Designing a minibinder against ParE

The target is the plasmid stabilization system protein ParE from Methylobacteriaceae.

Target sequence: MRLRLTRPAASQLDKVLAYLDRRNPQGARKVQQRLGAAMDLLLHHPFAGSRTARPGIRRLMARPYPYAITYQVAANEIVILGIRHTARRPQP

Starting binder sequence: EDNAAFARYMARRFIKRAFREIKEVIEEAKKKKGITKKEKIKAIIPIIKFKARAAEAVLRDEE

Structure prediction before any mutation:
């Protein structure tokens, strides 16, 4: 199983990291660790994310932080489509 | 072509960010006496792992 970032996803990740460096540098590494853990989870459990309204597109929260990973499962690949800050906490 | 240039650009940005963050960890450790080499390495490994994965993943998009 391989991880792939689309161009929009790579840009969104860069913006998220830049925002965190500027606004919450102490927390930036913790958020990155949770994003990394979420990606590890998807590599081992490709269907761990919730289905969305768009067919074939799933969403996983980088709990406890309000960041959502939008992705799809392809043959032997997890294709990350986006990484976005959510309007609400990823909770209950 | 444009995808390949974008992928290399973004991969480079992720790697540069990793270097900066590693320097930050090392400087933070200097402020705290008694931090072992093992503890510094444990703090650095996640930085390298995440950024290398992101760089590799964006480079795969051009394949």
């Amino acid at each position: 199983m391989r991880l792939r970032l689309t161009r929009p996803a790579a840009s969104q990740l860069d913006k998220v990291l830049a925002y965190l460096d500027r606004r919450n540098p102490q927390g930036a590494r913790k958020v990155q660790q949770r994003l990394g853990a979420a990606m590890d989870l998807l590599l081992h459990h490709p269907f761990a994310g919730s289905r969305t309204a768009r067919p074939g597109i799933r969403r996983l929260m980088a709990r406890p932080y309000p960041y959502a990973i939008t992705y799809q499962v392809a043959a032997n690949e997890i294709v990350i489509l986006g990484i976005r800050h959510t309007a609400r906490r990823p909770q209950p | 072509e444009d995808n390949a240039a974008f992928a290399r650009y973004m991969a480079r940005r992720f790697i540069k960010r990793a270097f900066r963050e590693i320097k930050e960890v090392i400087e933070e450790a200097k402020k705290k006496k008694g931090i072992t080499k093992k503890e510094k390495i444990k703090a650095i490994i996640p930085i390298i792992k995440f950024k290398a994965r992101a760089a590799e993943a964006v480079l795969r998009d051009e394949e």

Every structure and outcome here is a computed prediction, and none rests on a measurement.

What does R17E do in the binder's first helix, where Arg17 forms salt bridges with the target's Asp14 and Asp21 and lies against its Leu17 and Ala18? The substitution is predicted to boost binding, and this mutant becomes the running best. Glu17 makes no lasting contact with the target, so the contacts do not explain why giving up the salt bridges helps.

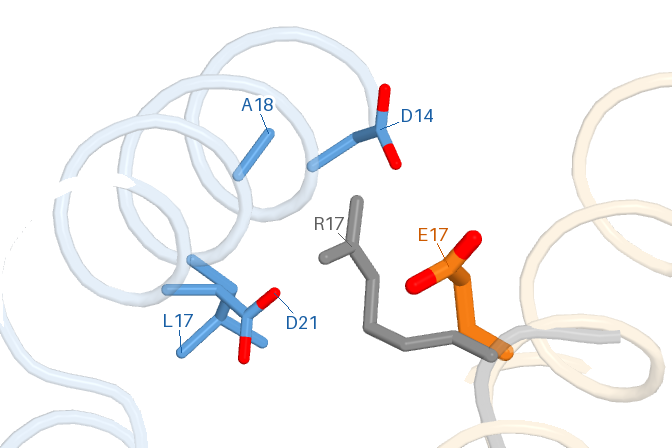
R17E is shown with target Asp14, Leu17, Ala18 and Asp21, with the old side chain in gray, the new one in orange and target residues in blue. Here and below, any dashes link polar atoms that lie close in one sampled model; the text counts only contacts that most of the models share.

How does R53M fare in the second helix, where Arg53 touches target Leu3, hydrogen-bonds to the backbone of Gly36 and pairs with Asp40? It is predicted to be harmless but no better, and is not kept. Met53 rests against target Leu3 and Met39, so nonpolar contact may make up for the lost polar bonds.

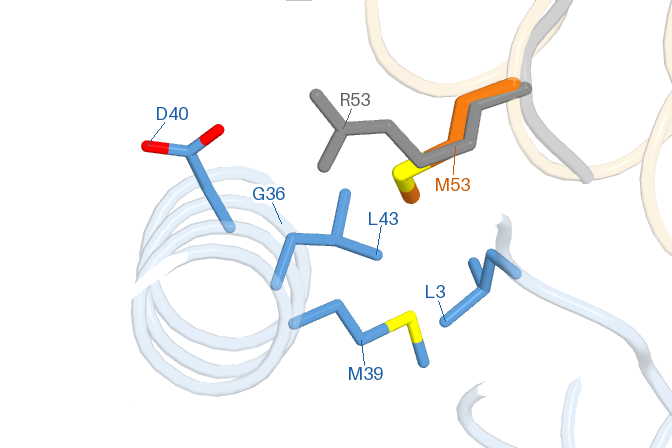
R53M is shown with target Leu3, Gly36, Met39, Asp40 and Leu43.

What happens with A57E+R60Q? Binder Ala57 lies along the target strand from Leu3 to Leu5, sharing a backbone hydrogen bond with Leu5. Binder Arg60 touches target Arg2 and Arg4 and bonds to the backbone of Leu3. The predicted loss is large, and the binder can no longer be placed reliably. Glutamate may be too bulky to sit so close to the strand, though either substitution could be responsible.

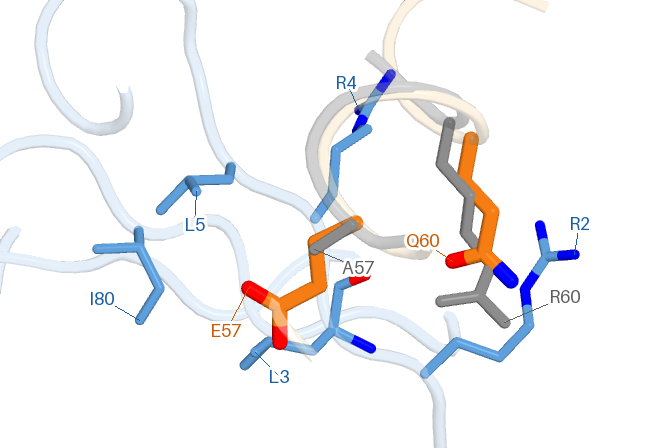
A57E+R60Q appears beside target Arg2, Leu3, Arg4, Leu5 and Ile80.

What follows from R13Y+P46V, given that binder Arg13 forms a salt bridge with target Asp14 and binder Pro46 touches target Gln33? The modelled interface deteriorates sharply, leaving no dependable bound arrangement. Tyrosine cannot supply a positive charge to the aspartate, which is a plausible cause, but this pair does not separate the two effects.

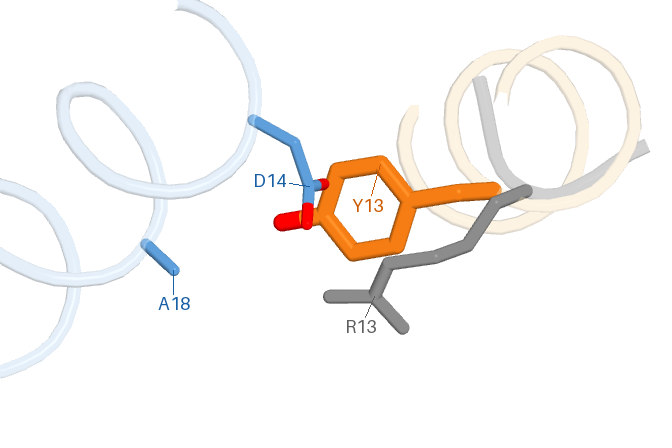
R13Y is drawn with target Asp14 and Ala18.

How does N3D+R53M compare with the running best? Binder Asn3 rests against target Arg7, while binder Arg53 meets target Leu3, Gly36 and Asp40. Predicted binding is about the same, and neither substitution is carried forward. Asp3 now forms a salt bridge with target Arg7, and Met53 again touches target Leu3 and Met39. A new charge pair evidently need not bring a net gain.

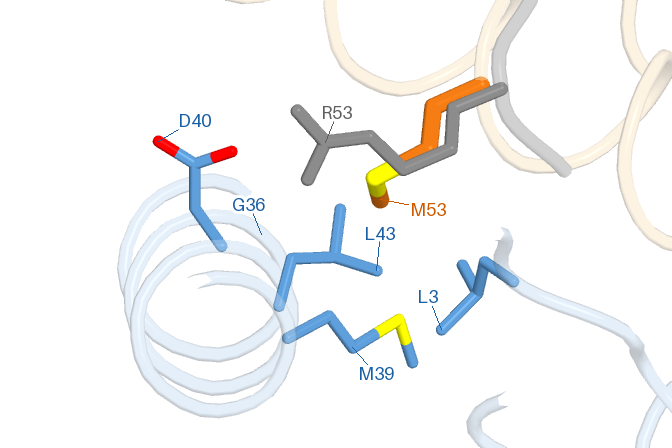
R53M appears among target Leu3, Gly36, Met39, Asp40 and Leu43.

What about R13I alone, replacing the binder arginine that lies against target Asp14 and pairs with its charge? This is computed to be strongly unfavorable, and the binder's position becomes uncertain. Isoleucine and the earlier tyrosine differ in shape but both lack a charge, which suggests that this salt bridge matters.

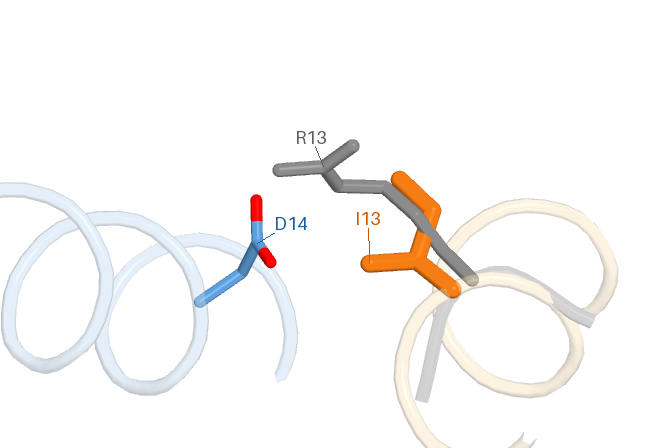
R13I is shown with target Asp14.

What is the effect of F6Y, which adds a hydroxyl to a binder ring lying against target Arg7? It is predicted to diminish binding. Tyr6 still touches the same arginine, so the contacts offer no clear reason; perhaps the hydroxyl is shielded from water without finding a partner.

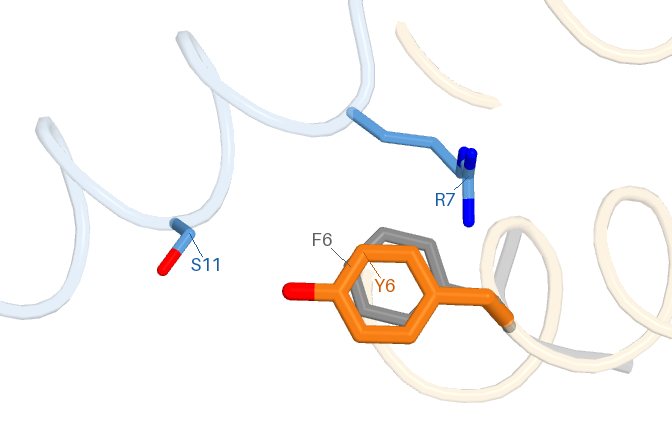
F6Y appears beside target Arg7 and Ser11.

How does the design respond to F14V+E28D? Binder Phe14 sits against target Ala10 and Leu13, and binder Glu28 forms a salt bridge with target Arg29. The result is a large predicted loss, with no trustworthy placement of the binder. Both side chains become shorter, so valine may leave a nonpolar gap, aspartate may fall short of the arginine, or both.

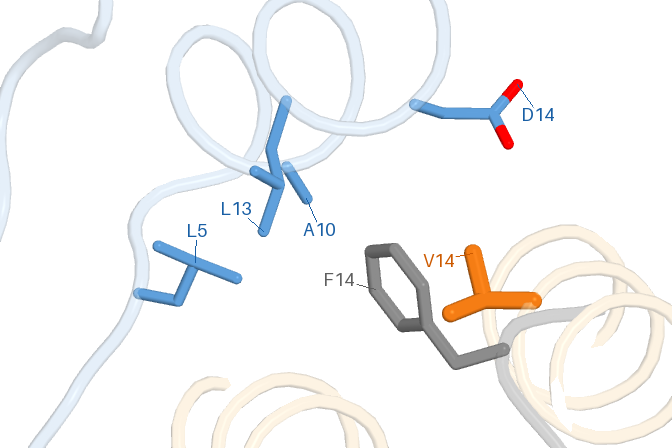
F14V is drawn with target Leu5, Ala10, Leu13 and Asp14.

What comes of R53M+A54P? Binder Arg53 engages target Leu3, Gly36 and Asp40, while its neighbor Ala54 only grazes target Leu5 and Leu13. The pair is predicted to be very harmful, and no convincing complex emerges. Since R53M alone makes little difference, proline is the likely cause: it lacks the backbone amide hydrogen that a helix uses, and may distort the second helix.

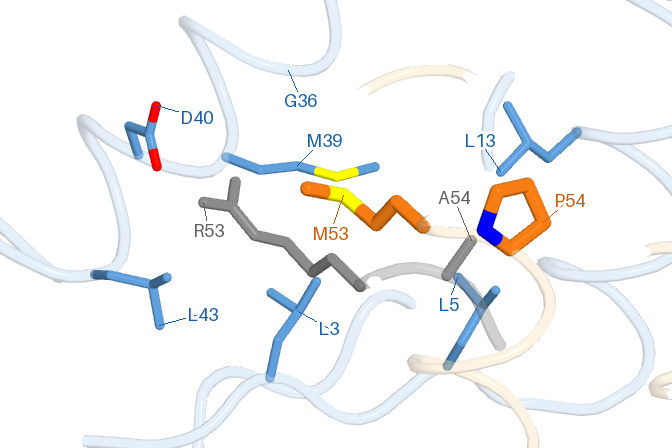
R53M+A54P is shown with target Leu3, Leu5, Leu13, Gly36, Met39, Asp40 and Leu43.

Where does N3D+E21Q lead, when binder Asn3 touches target Arg7 and binder Glu21 hydrogen-bonds to target Gln32? The modelled interface improves, and both substitutions join R17E in the running best. Asp3 pairs with target Arg7, while Gln21 keeps the hydrogen bond and also leans on target Arg29. Binder Glu28 and Ile47 pick up contacts with target Gln26 and Arg29, respectively. A neutral amide may ease the crowding of negative charge around binder Glu17 and Glu24. The unchanged result for N3D+R53M hints that E21Q matters, but it is not tested alone, so the credit stays with the pair.

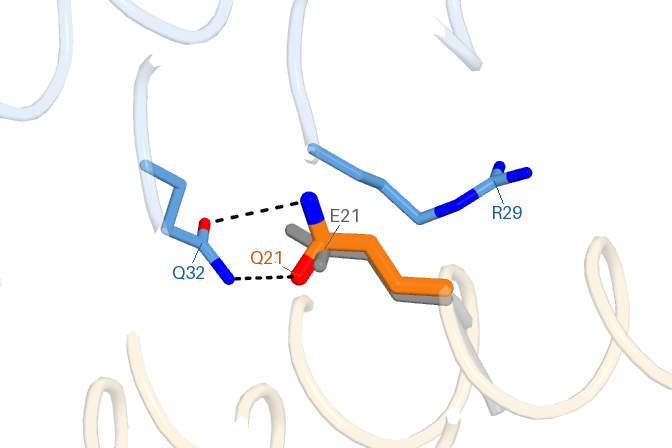
E21Q appears with target Arg29 and Gln32.

What if E17R now restores the original arginine in place of binder Glu17, which has no stable partner on the target? The reversal is computed to be unfavorable. Arg17 regains its salt bridge with target Asp14 and touches target Ala18, while binder Asp61 loses contact with target Thr6. One possible reason is that arginine here crowds the positive charges of binder Arg13 and Arg20, each about a helical turn away, whereas glutamate could pair with them.

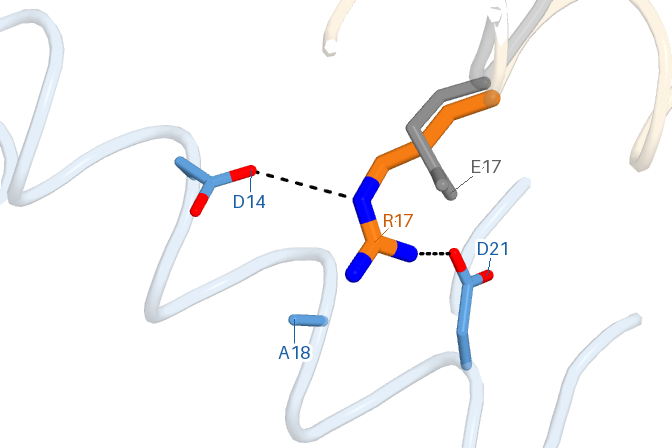
E17R is shown with target Asp14, Ala18 and Asp21.

And what of E17R+I47V, which replaces the same unengaged Glu17 and also shortens binder Ile47 where it meets target Arg29? Binding is predicted to diminish greatly. Arg17 bridges to target Asp14 and Asp21, but Val47 only brushes target Arg29 and Gln32, and binder Phe50 loses touch with target Leu17. The loss exceeds that from E17R alone, suggesting that isoleucine's extra carbon helps seat the second helix, at least in this background.

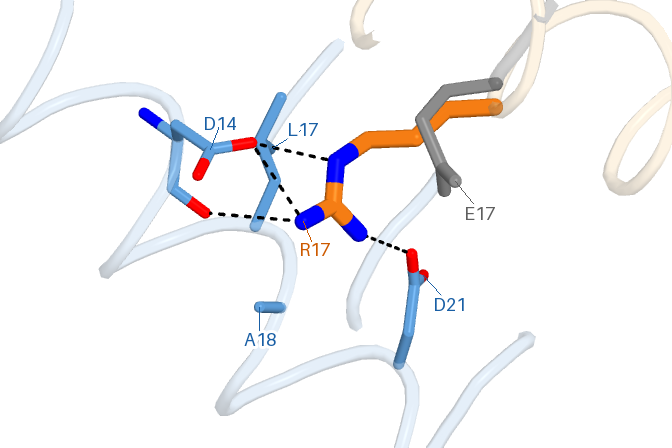
E17R is drawn with target Asp14, Leu17, Ala18 and Asp21.

What does K38E+K51Q bring? Binder Lys38 has no persistent target contact, and binder Lys51 hydrogen-bonds to target Gln32. The modelled interface deteriorates. Glu38 stays clear of the target and Gln51 keeps the hydrogen bond, but binder Glu28 and Phe50 lose their respective contacts with target Gln26 and Leu17. The fit may shift subtly, though this mutant alone cannot show which substitution is responsible.

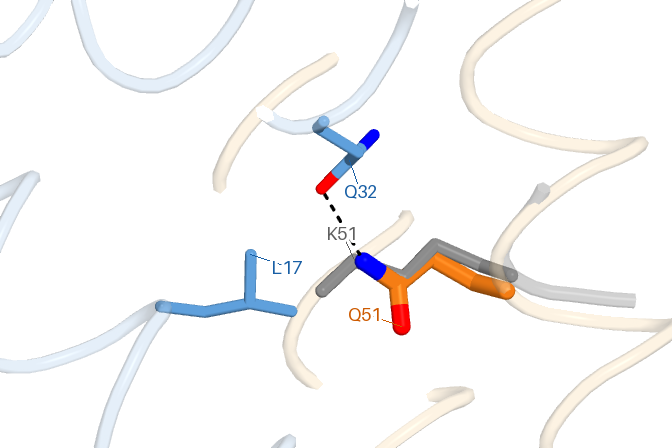
K51Q appears beside target Leu17 and Gln32.

How does I22V+R53M turn out, with binder Ile22 making no regular target contact and binder Arg53 meeting target Leu3, Gly36 and Asp40? There is no clear predicted gain or loss, so the running best stands. Val22 remains unengaged, and Met53 lies against target Leu3 and Met39. A small trim away from the interface appears to be tolerated.

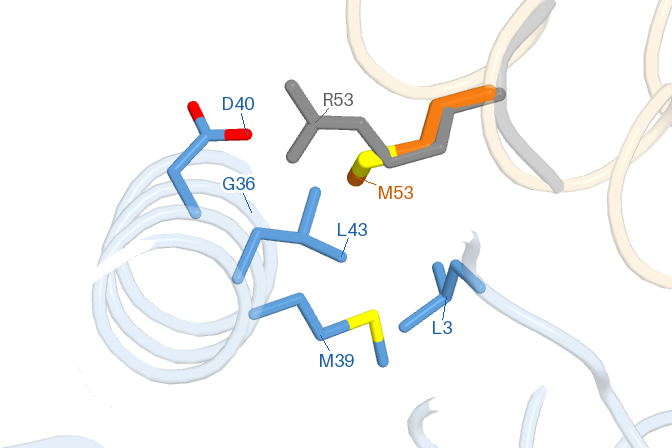
R53M is drawn among target Leu3, Gly36, Met39, Asp40 and Leu43.

What does P46K do to a binder position that, in the running best, no longer holds a target contact? It is computed to be neutral and is not adopted. Lys46 reaches target Gln33, while binder Glu17 comes near the like charge of target Asp21. These effects may cancel, or both may simply be small.

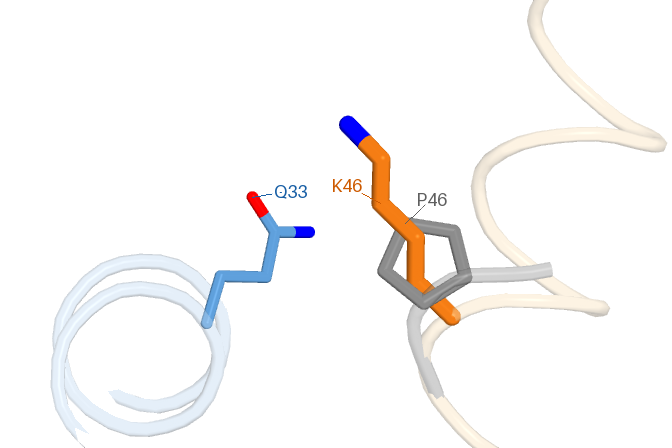
P46K is shown with target Gln33.

How is A54N received where binder Ala54 lightly contacts target Leu5 and Leu13? It is predicted to be very harmful, with no well-defined complex remaining. Asparagine is larger and polar, and probably fits badly beside these leucines. Together with the proline mutant, this suggests that the position needs a small residue that suits a helix.

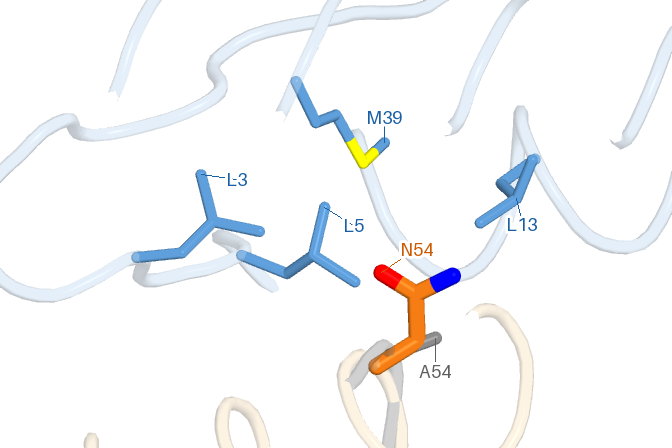
A54N appears with target Leu3, Leu5, Leu13 and Met39.

What does R53M do by itself in the present running best, where Arg53 still contacts target Leu3, Gly36 and Asp40? Predicted binding hardly changes, and arginine stays. Met53 touches target Leu3 and Met39, while binder Phe50 gives up its contact with that methionine. This again looks like an even exchange of polar for nonpolar contact.

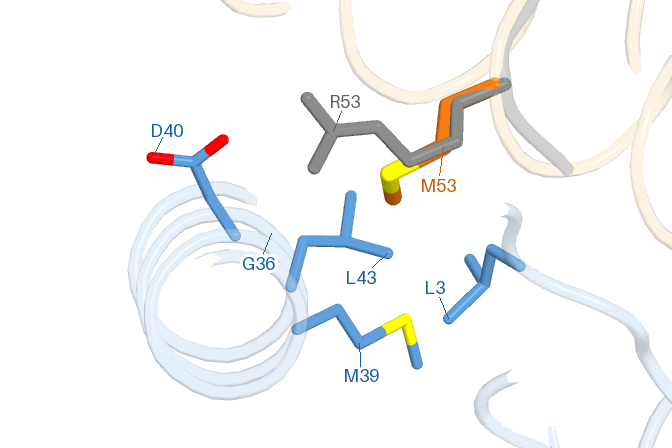
R53M is shown beside target Leu3, Gly36, Met39, Asp40 and Leu43.

What happens when K51Q alone replaces the binder lysine that hydrogen-bonds to target Gln32? The outcome is a predicted loss. Gln51 preserves the bond, but binder Gln21 and Val25 lose contact with target Arg29, as does binder Glu28 with target Gln26. Lysine's reach or charge may help position the helices, and this substitution could account for the earlier loss with K38E+K51Q.

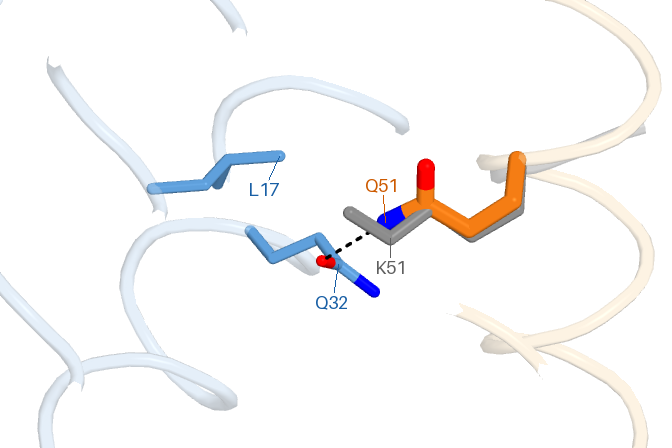
K51Q is drawn with target Leu17 and Gln32.

How does K49E+K51Q fare, given that binder Lys49 has no consistent target contact and binder Lys51 bonds to target Gln32? It is computed to be strongly unfavorable. Gln51 retains the bond and Glu49 finds no partner, so direct contacts do not explain why this is worse than K51Q alone. The added charge reversal may bring longer-range repulsion, perhaps from target Asp40.

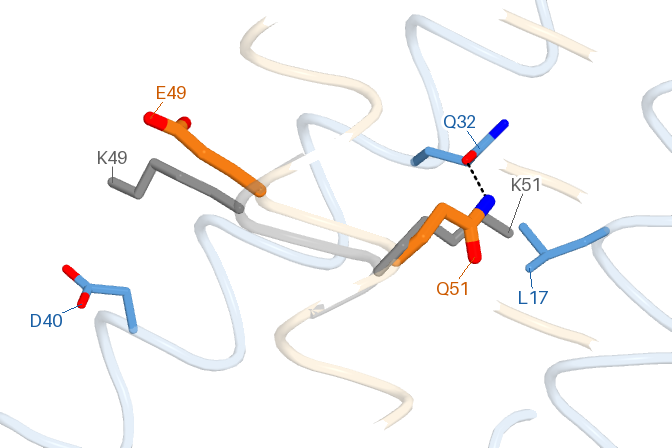
K49E+K51Q is shown with target Leu17, Gln32 and Asp40.

The best design overall carries N3D+R17E+E21Q. It is predicted to bind better than the starting design, and its interface is modelled with confidence.

Final binder sequence: EDDAAFARYMARRFIKEAFRQIKEVIEEAKKKKGITKKEKIKAIIPIIKFKARAAEAVLRDEE

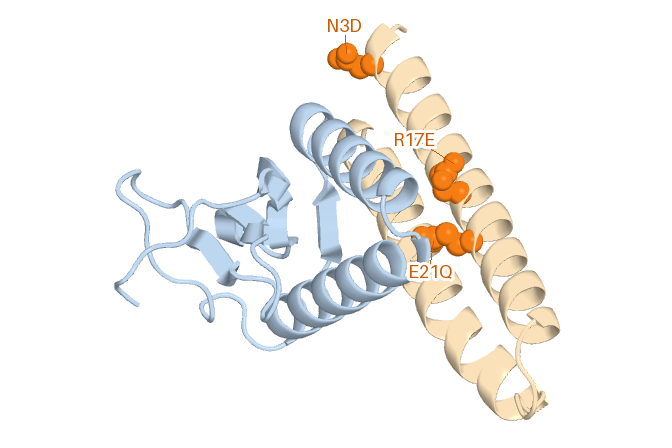
The whole final complex is shown with the target in pale blue, the binder in pale orange and the side chains of N3D+R17E+E21Q as orange spheres.

Against ParE, the predictions favor a nonpolar center bordered by selected polar contacts. Binder Met10, Phe14 and Val58 cover the patch around target Ala10 and Leu13, and binder Phe50 spans target Leu13, Leu17, Gln32, Leu35, Gly36 and Met39. Binder Ala57, Arg60 and Asp61 run along the target strand that includes Leu3 to Leu5. Support for these positions comes from modelled contacts and, for Phe14, Ala57 and Arg60, from paired substitutions. Single substitutions argue more directly for keeping the binder's small Ala54, the plain ring of Phe6, the positive Arg13 opposite target Asp14, and Lys51 beside target Gln32.

Around that center, the predictions prefer glutamate to arginine at binder position 17, and favor Asp3 together with Gln21. They also support keeping binder Ile47 against target Arg29 and retaining binder Lys49. Binder position 53 accepts arginine or methionine, position 46 proline or lysine, and position 22 isoleucine or valine. The changes they disfavor include proline or a larger polar residue at 54, an uncharged residue at 13, shortening Phe14 and Glu28 together, and replacing Ala57 and Arg60 with glutamate and glutamine. An added salt bridge is not by itself a sign of better predicted binding, as position 17 shows in both directions.